# Shaping a nanobody against a deazaflavin-dependent oxidoreductase

The starting design is a nanobody that rests its three CDR loops and part of its framework on a nitroreductase family deazaflavin-dependent oxidoreductase from the Terrabacteria group.

Target: MAQIPDDLAAANRKLIGEFRAAGRSLPGRPLLLLTTTGARTGTARTTPMMYVRLDDRLLVIASAAGSPRHPDWYHNLVANPDVTVEVDGEEYRATARPADDRDALFARIEERYPFFTDHQAGVDRRIPVVELIRA

Starting design: QVQLVESGGGLVQAGGSLRLSCAASGFTLSSGITHWYRQAPGKEREWVAAIYTSGSDTHYADSVKGRFTISRDNAKNTVYLQMNSLKPEDTAVYYCNVLKIGPSGELVEYWGQGTQVTVSS

A model of the two together, with the target as the first chain:
Amino acid sequence: MAQIPDDLAAANRKLIGEFRAAGRSLPGRPLLLLTTTGARTGTARTTPMMYVRLDDRLLVIASAAGSPRHPDWYHNLVANPDVTVEVDGEEYRATARPADDRDALFARIEERYPFFTDHQAGVDRRIPVVELIRA
Amino acid sequence: QVQLVESGGGLVQAGGSLRLSCAASGFTLSSGITHWYRQAPGKEREWVAAIYTSGSDTHYADSVKGRFTISRDNAKNTVYLQMNSLKPEDTAVYYCNVLKIGPSGELVEYWGQGTQVTVSS
Repeated sequence: MAQIPDDLAAANRKLIGEFRAAGRSLPGRPLLLLTTTGARTGTARTTPMMYVRLDDRLLVIASAAGSPRHPDWYHNLVANPDVTVEVDGEEYRATARPADDRDALFARIEERYPFFTDHQAGVDRRIPVVELIRA
Repeated sequence: QVQLVESGGGLVQAGGSLRLSCAASGFTLSSGITHWYRQAPGKEREWVAAIYTSGSDTHYADSVKGRFTISRDNAKNTVYLQMNSLKPEDTAVYYCNVLKIGPSGELVEYWGQGTQVTVSS
């Protein structure tokens, strides 16, 4: 009763469907879909996520709300950096690359979204910033 | 328990004003992005406004720019939609929506139950 995990999963599937039905853009939402290849299974995995654009770079943040482990989509793109991005009305192939200048990017991201500071403070891992580079 | 409760709807004449409230419990609104949506009878739900976590980063649909203002009071854990210069076309059920990053790294959405706004000519 107090916990309904299936409601969250169902809401997430609905968001993916809504995004695609709207032509891969939902006004007022910094949302993209990232499709990775499952590191263990080899099957496609599509994840809706918030993005940040800085200096024409398209960035996603592997904070997992301050969870102690990297999210699965991060492990997947490390194993296979060829991904598909759905954003701003487009669908395209991209290379996902953990950013070498992560600290500088993260500081700018925290200025815009202060909750990332809380996520980083709550974990020992350094939260990655991943650049999505159109292939 | 996560809950979003909208209030402040009602009947108003064209040209009038209403302020909608979206009060959250079970989480802090500043940890996510709050949206207002509306749905008129027989139409699809449409986005109206968004307020990002900084509180100063606000966005509006073209149909409401200059007339509607979204704001947040962190102390009351409440987001507002100030609606001025209301038109009959603004008649709809207005929904509060919050978008957050989930613990598995996916986005998670919460919706309120809605509040009716009726603008008579």

Numbering is sequential along each chain, not by antibody convention, and residues are the binder's unless marked as the target's. His35, Tyr37, Asn97, Leu99 and Glu109 surround target Arg29, while Ile33 and Tyr52 meet target Pro30. CDR3 lays Ile101 and Leu107 on largely nonpolar surfaces.

Structures and outcomes are computed, not measured: binding changes reflect how a model rates each variant's predicted interface. Each trial modifies the best design so far, the incumbent.

## The CDR3 tip and neighbouring loops

Q: In trial 1, what does Ile33→Thr/Asp57→Tyr/Ile101→Ala do across the three loops?

A: It is predicted to destabilize the complex greatly, so the start remains incumbent. Ile33 and Ile101 had covered target Pro30, Ala65 and Phe116, and Asp57 had a salt bridge to target Arg112. The variant cannot be placed reliably. Lost nonpolar bulk is a plausible cause, though no substitution is isolated.

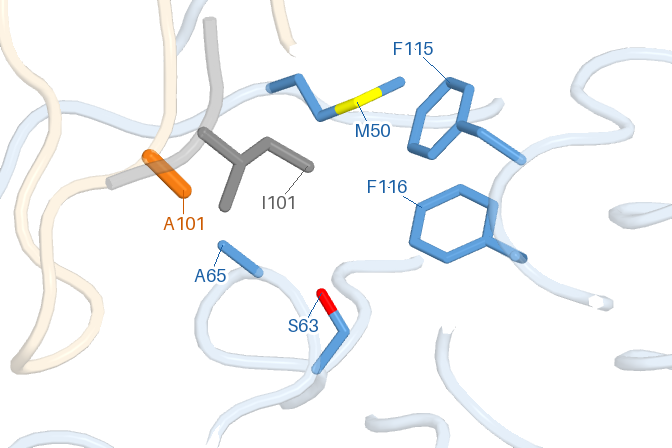
Ile101→Ala near target Ala65, Phe115 and Phe116, with the old side chain gray, the new orange and target residues blue. Dashes in these pictures mark polar contacts in a single prediction; some don't hold up in repeat predictions, and the text doesn't count them.

Q: Does Ser104→Gly in CDR3 matter in trial 2?

A: Predicted stability is about unchanged, and the incumbent stays. Both residues only graze target Ala64 and Pro71, suggesting that the serine side chain contributes little.

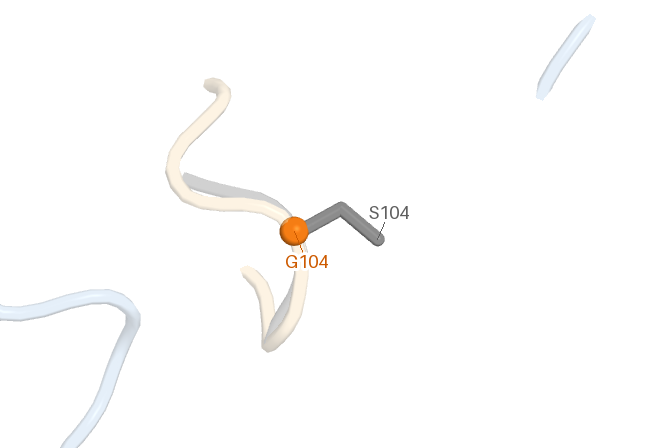
Ser104→Gly, with no target residue near enough to draw.

Q: How does trial 3, Tyr52→Arg/Gly102→Arg/Tyr110→Leu, fare?

A: Strong destabilization is predicted, and the set is dropped. In CDR2, Tyr52 had hydrogen-bonded to the backbone of target Gly28 and leaned on target Pro30 and Tyr113; the CDR3 positions had little contact. No dependable pose emerges, so repulsion from the target's own arginines is only a guess.

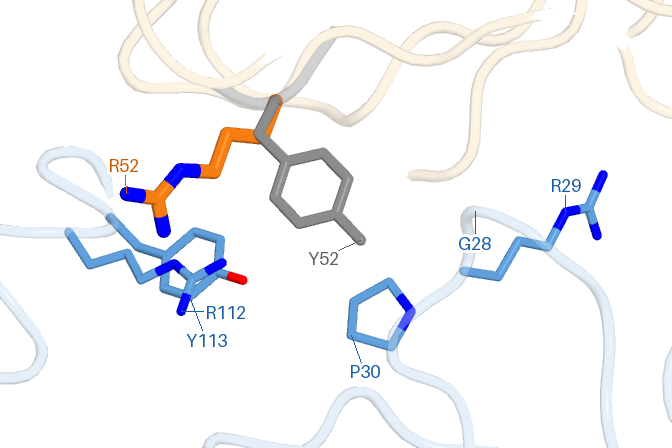
Tyr52→Arg, overlaid on the earlier pose, near target Gly28, Pro30, Arg112 and Tyr113.

Q: What about Gly102→Pro alone in trial 4?

A: It is predicted to destabilize the complex severely and is discarded. Gly102 merely brushes target Ala64 and Ala65, yet the proline variant has no trustworthy placement. CDR3 may need a backbone shape that glycine allows and proline's ring forbids.

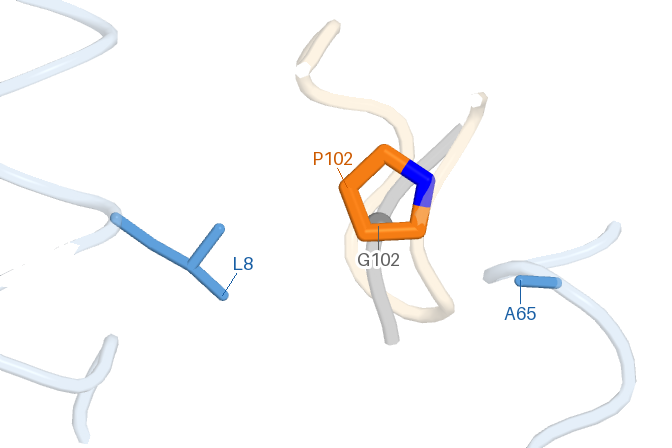
Gly102→Pro beside target Leu8 and Ala65.

## CDR1 and the flanks of CDR3

Q: What follows from Ile33→Phe in trial 5?

A: This CDR1 substitution is predicted to stabilize the complex greatly, making a new incumbent. Isoleucine reached only target Pro30; phenylalanine adds target Met50, Tyr113 and Phe115. The larger ring probably fills a hydrophobic, aromatic patch, outweighing contacts lost at Asn97 and Leu107.

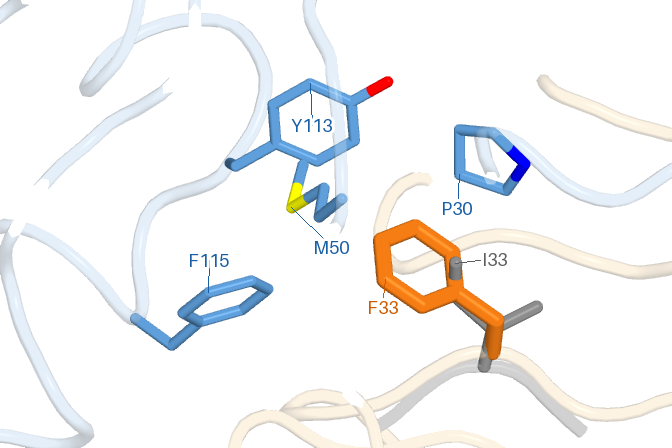
Ile33→Phe among target Pro30, Met50, Tyr113 and Phe115.

Q: How does CDR3 take Ile101→Glu/Leu107→Val in trial 6?

A: The pair is predicted to destabilize the complex and is not kept. Glu101 hydrogen-bonds to target Ser63 and the adjoining backbone but gives up isoleucine's contact with target Phe115 and Phe116. Val107 trades target Met50 for target Leu15 and Pro48. The new bonds may not repay the cost of stripping water from a charge, though valine could also contribute.

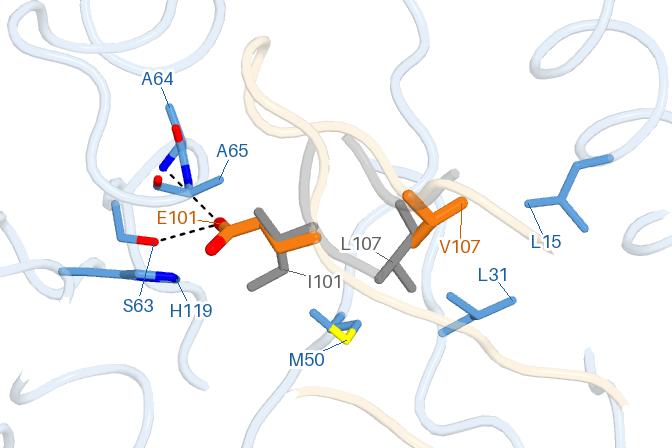
Ile101→Glu/Leu107→Val with target Leu15, Met50, Ser63, Ala64 and Ala65.

## CDR2 and the interface rim

Q: What does Thr53→Gly/Ser54→Thr do in trial 7?

A: This CDR2 pair is predicted to stabilize the complex and joins the incumbent. Position 53 lets go of target Phe115, while Thr54 settles on target Pro114, where serine had no lasting contact. Tyr52 also reaches target Tyr113, and Ile101 target Met50. Glycine may let the loop reseat, but the credit belongs to the pair.

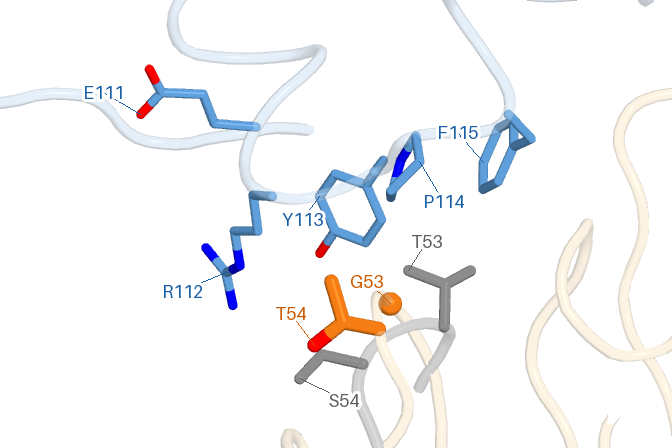
Thr53→Gly/Ser54→Thr alongside target Glu111 through Phe115.

Q: And Tyr52→Arg/Asp57→Tyr in trial 8?

A: A large destabilization is predicted, so the incumbent holds. The pair removes the ring lying against target Pro30 and Tyr113 and the acid paired with target Arg112, leaving no credible pose. A more positive CDR2 may suit that arginine poorly.

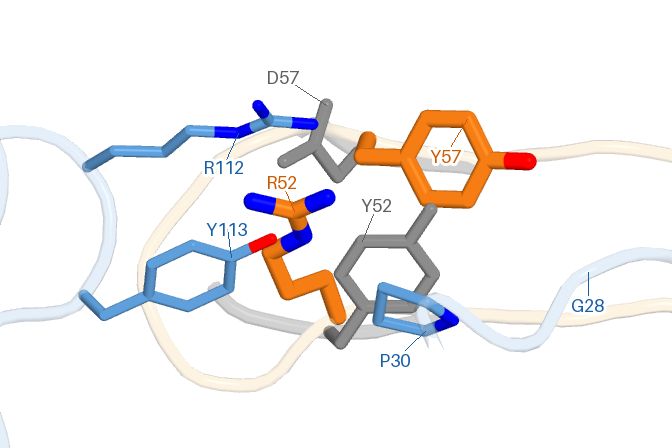
Tyr52→Arg/Asp57→Tyr, overlaid on the earlier pose, near target Pro30, Arg112 and Tyr113.

Q: Where does trial 9, Gly53→Leu/Pro103→His/Ser104→Tyr, lead?

A: It is predicted to destabilize the complex and is set aside. Leu53 gains target Tyr113 and Phe115, Tyr104 reaches target Ile4, Pro5 and Leu8, and His103 retains the backbone hydrogen bond to target Ser67. However, the contacts Tyr52, Thr54 and Ile101 gained in trial 7 vanish, suggesting that added bulk displaces neighbours.

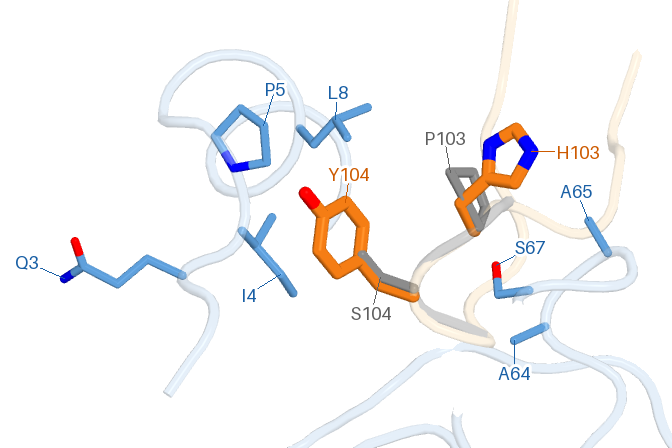
Pro103→His/Ser104→Tyr near target Ile4, Pro5, Leu8 and Ser67.

## Around target Arg29 and Pro30

Q: What is the effect of Thr28→Lys/Leu107→Phe/Glu109→Asp in trial 10?

A: Together they are predicted to stabilize the complex, and all are carried forward. Phe107 keeps leucine's contacts with target Leu31, Met49 and Met50 and its backbone bond to target Pro48, while adding target Pro30. Asp109 preserves the salt bridge to target Arg29, still near the like-charged target Glu18. Position 28 in CDR1 stays off the interface. Fuller packing by the ring is plausible but not isolated.

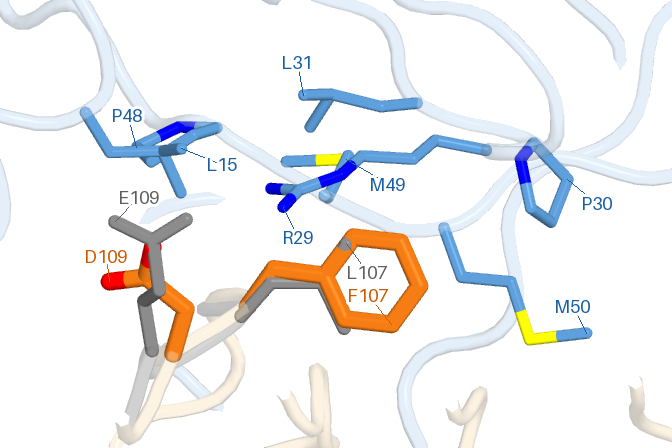
Leu107→Phe/Glu109→Asp with target Arg29, Pro30, Leu31, Met49 and Met50.

Q: How does His35→Glu/Tyr52→Val/Glu106→Leu compare in trial 11?

A: The complex is predicted to be much destabilized, and the incumbent stands. Glu35 forms a salt bridge with target Arg29 but loses histidine's hydrogen bond to the backbone of target Gly28. Val52 and Leu106 keep their predecessors' partners, while Phe33 slips off target Tyr113. The new charge pair apparently cannot offset the disturbed fit.

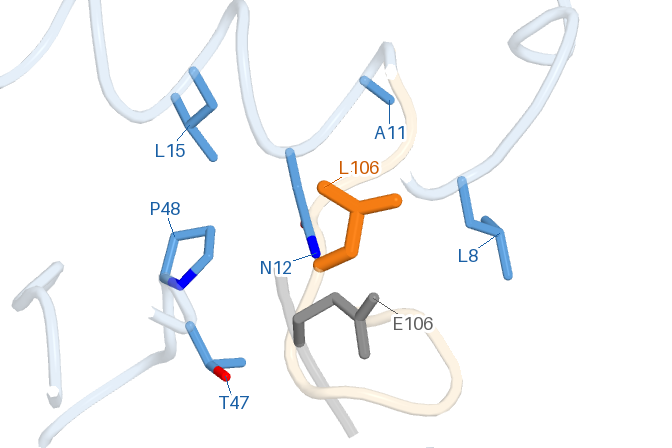
Glu106→Leu near target Leu8, Asn12 and Thr47.

Q: What does Tyr52→Leu do by itself in trial 12?

A: Predicted stability hardly moves, so tyrosine stays. Leucine loses target Tyr113, and the salt bridge from Asp57 to target Arg112 also disappears. Neither contact seems essential here.

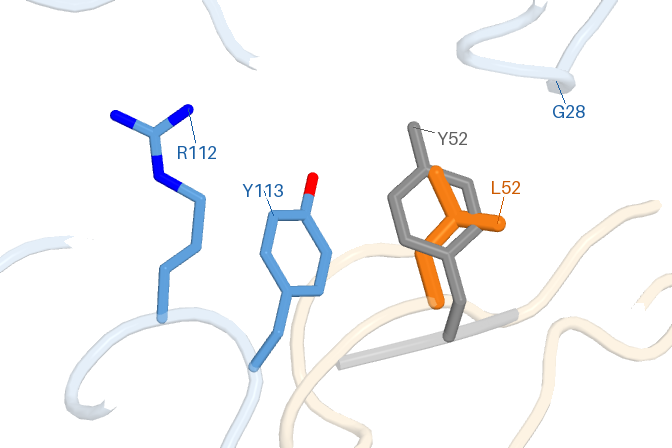
Tyr52→Leu beside target Gly28, Arg112 and Tyr113.

Q: What happens with Leu99→Thr/Gly102→Lys/Phe107→Tyr in trial 13?

A: These CDR3 substitutions are predicted to destabilize the complex sharply and are dropped. Thr99 largely withdraws from target Arg29, Lys102 finds no steady partner, and Tyr107 loses target Pro30 and Met50 plus the backbone bond to target Pro48. Pro103 replaces Ile101 against target Ala64 and Ala65, suggesting that the loop shifts.

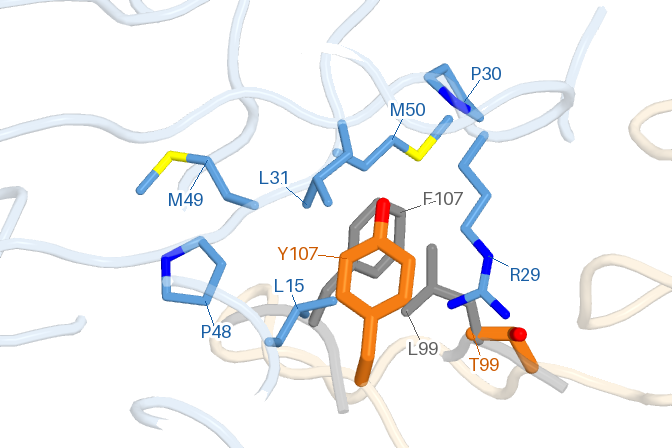
Leu99→Thr/Phe107→Tyr with target Arg29, Leu31, Pro48 and Met50.

## The CDR1 edge and adjoining loops

Q: How does Ser31→Trp in CDR1 fare in trial 14?

A: It is predicted to destabilize the complex greatly, so serine remains. Tryptophan keeps target Phe115 and adds target Asp118 and His119, while Gln1 leaves target Ile4. These contacts do not explain so large a penalty.

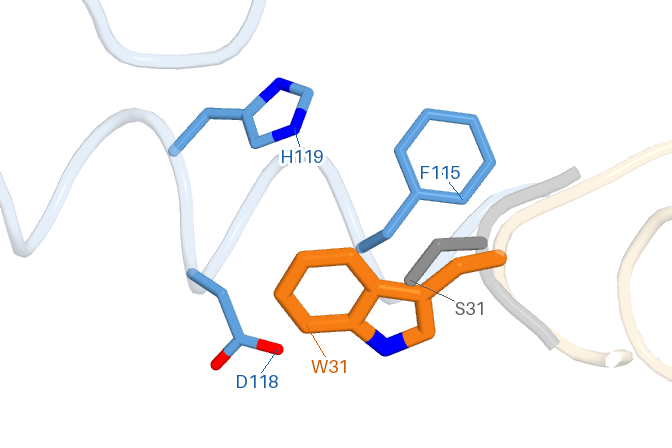
Ser31→Trp near target Phe115, Asp118 and His119.

Q: What comes of Thr34→Ser/Tyr52→Leu/Phe107→Leu in trial 15?

A: The prediction is roughly neutral, and the incumbent is retained. Position 34 has no steady contact either way, Leu52 loses target Tyr113, and Leu107 gives up only target Pro30. This cautions against crediting trial 10 to phenylalanine alone.

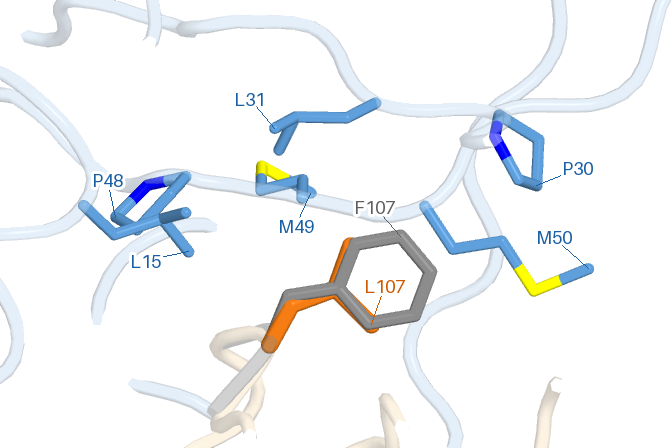
Phe107→Leu among target Pro30, Leu31, Met49 and Met50.

Q: What does Ser104→Gly do on this incumbent, in trial 16?

A: It again leaves predicted stability about level and is not adopted. Both residues only skim target Ala64, Pro71 and Trp73, consistent with a minor role for this side chain.

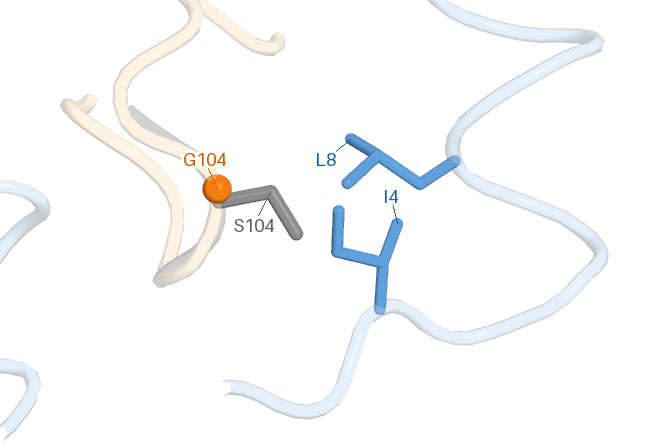
Ser104→Gly near target Ile4 and Leu8.

## The whole interface

The best design, from trial 10, carries Thr28→Lys/Ile33→Phe/Thr53→Gly/Ser54→Thr/Leu107→Phe/Glu109→Asp. Its interface is modelled confidently, and its complex is predicted to be far more stable than the starting one.

Final design: QVQLVESGGGLVQAGGSLRLSCAASGFKLSSGFTHWYRQAPGKEREWVAAIYGTGSDTHYADSVKGRFTISRDNAKNTVYLQMNSLKPEDTAVYYCNVLKIGPSGEFVDYWGQGTQVTVSS

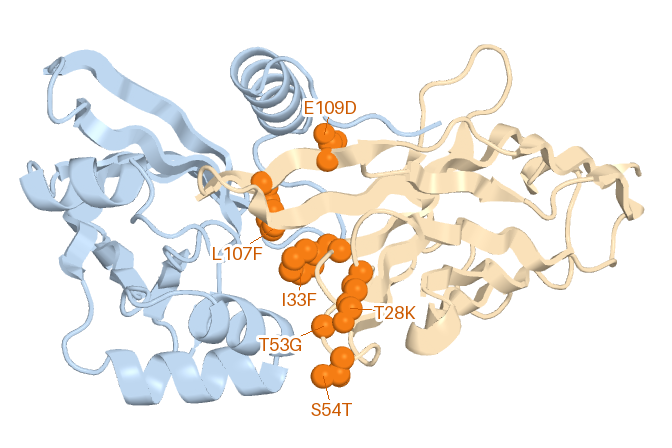
The final complex, with the target pale blue, the binder pale orange and side chains changed from the start as orange spheres.

The predictions most clearly favor phenylalanine at binder position 33, against target Pro30, Met50, Tyr113 and Phe115. Evidence from grouped substitutions favors nonpolar Ile101, the compact Gly53/Thr54 pair, and phenylalanine or leucine at 107 with its backbone bonded to target Pro48. Favored designs also surround target Arg29 with His35, Tyr37, Leu99 and an acid at 109.

Leucine at 52 and glycine at 104 appear tolerated. The predictions disfavor proline at 102 and tryptophan at 31, as well as the combinations that put positive charge at 52 or 102, tyrosine at 57, or bulk at 53 and 104. Extra contacts seem to help mainly when they fill nonpolar patches without unseating the surrounding loops.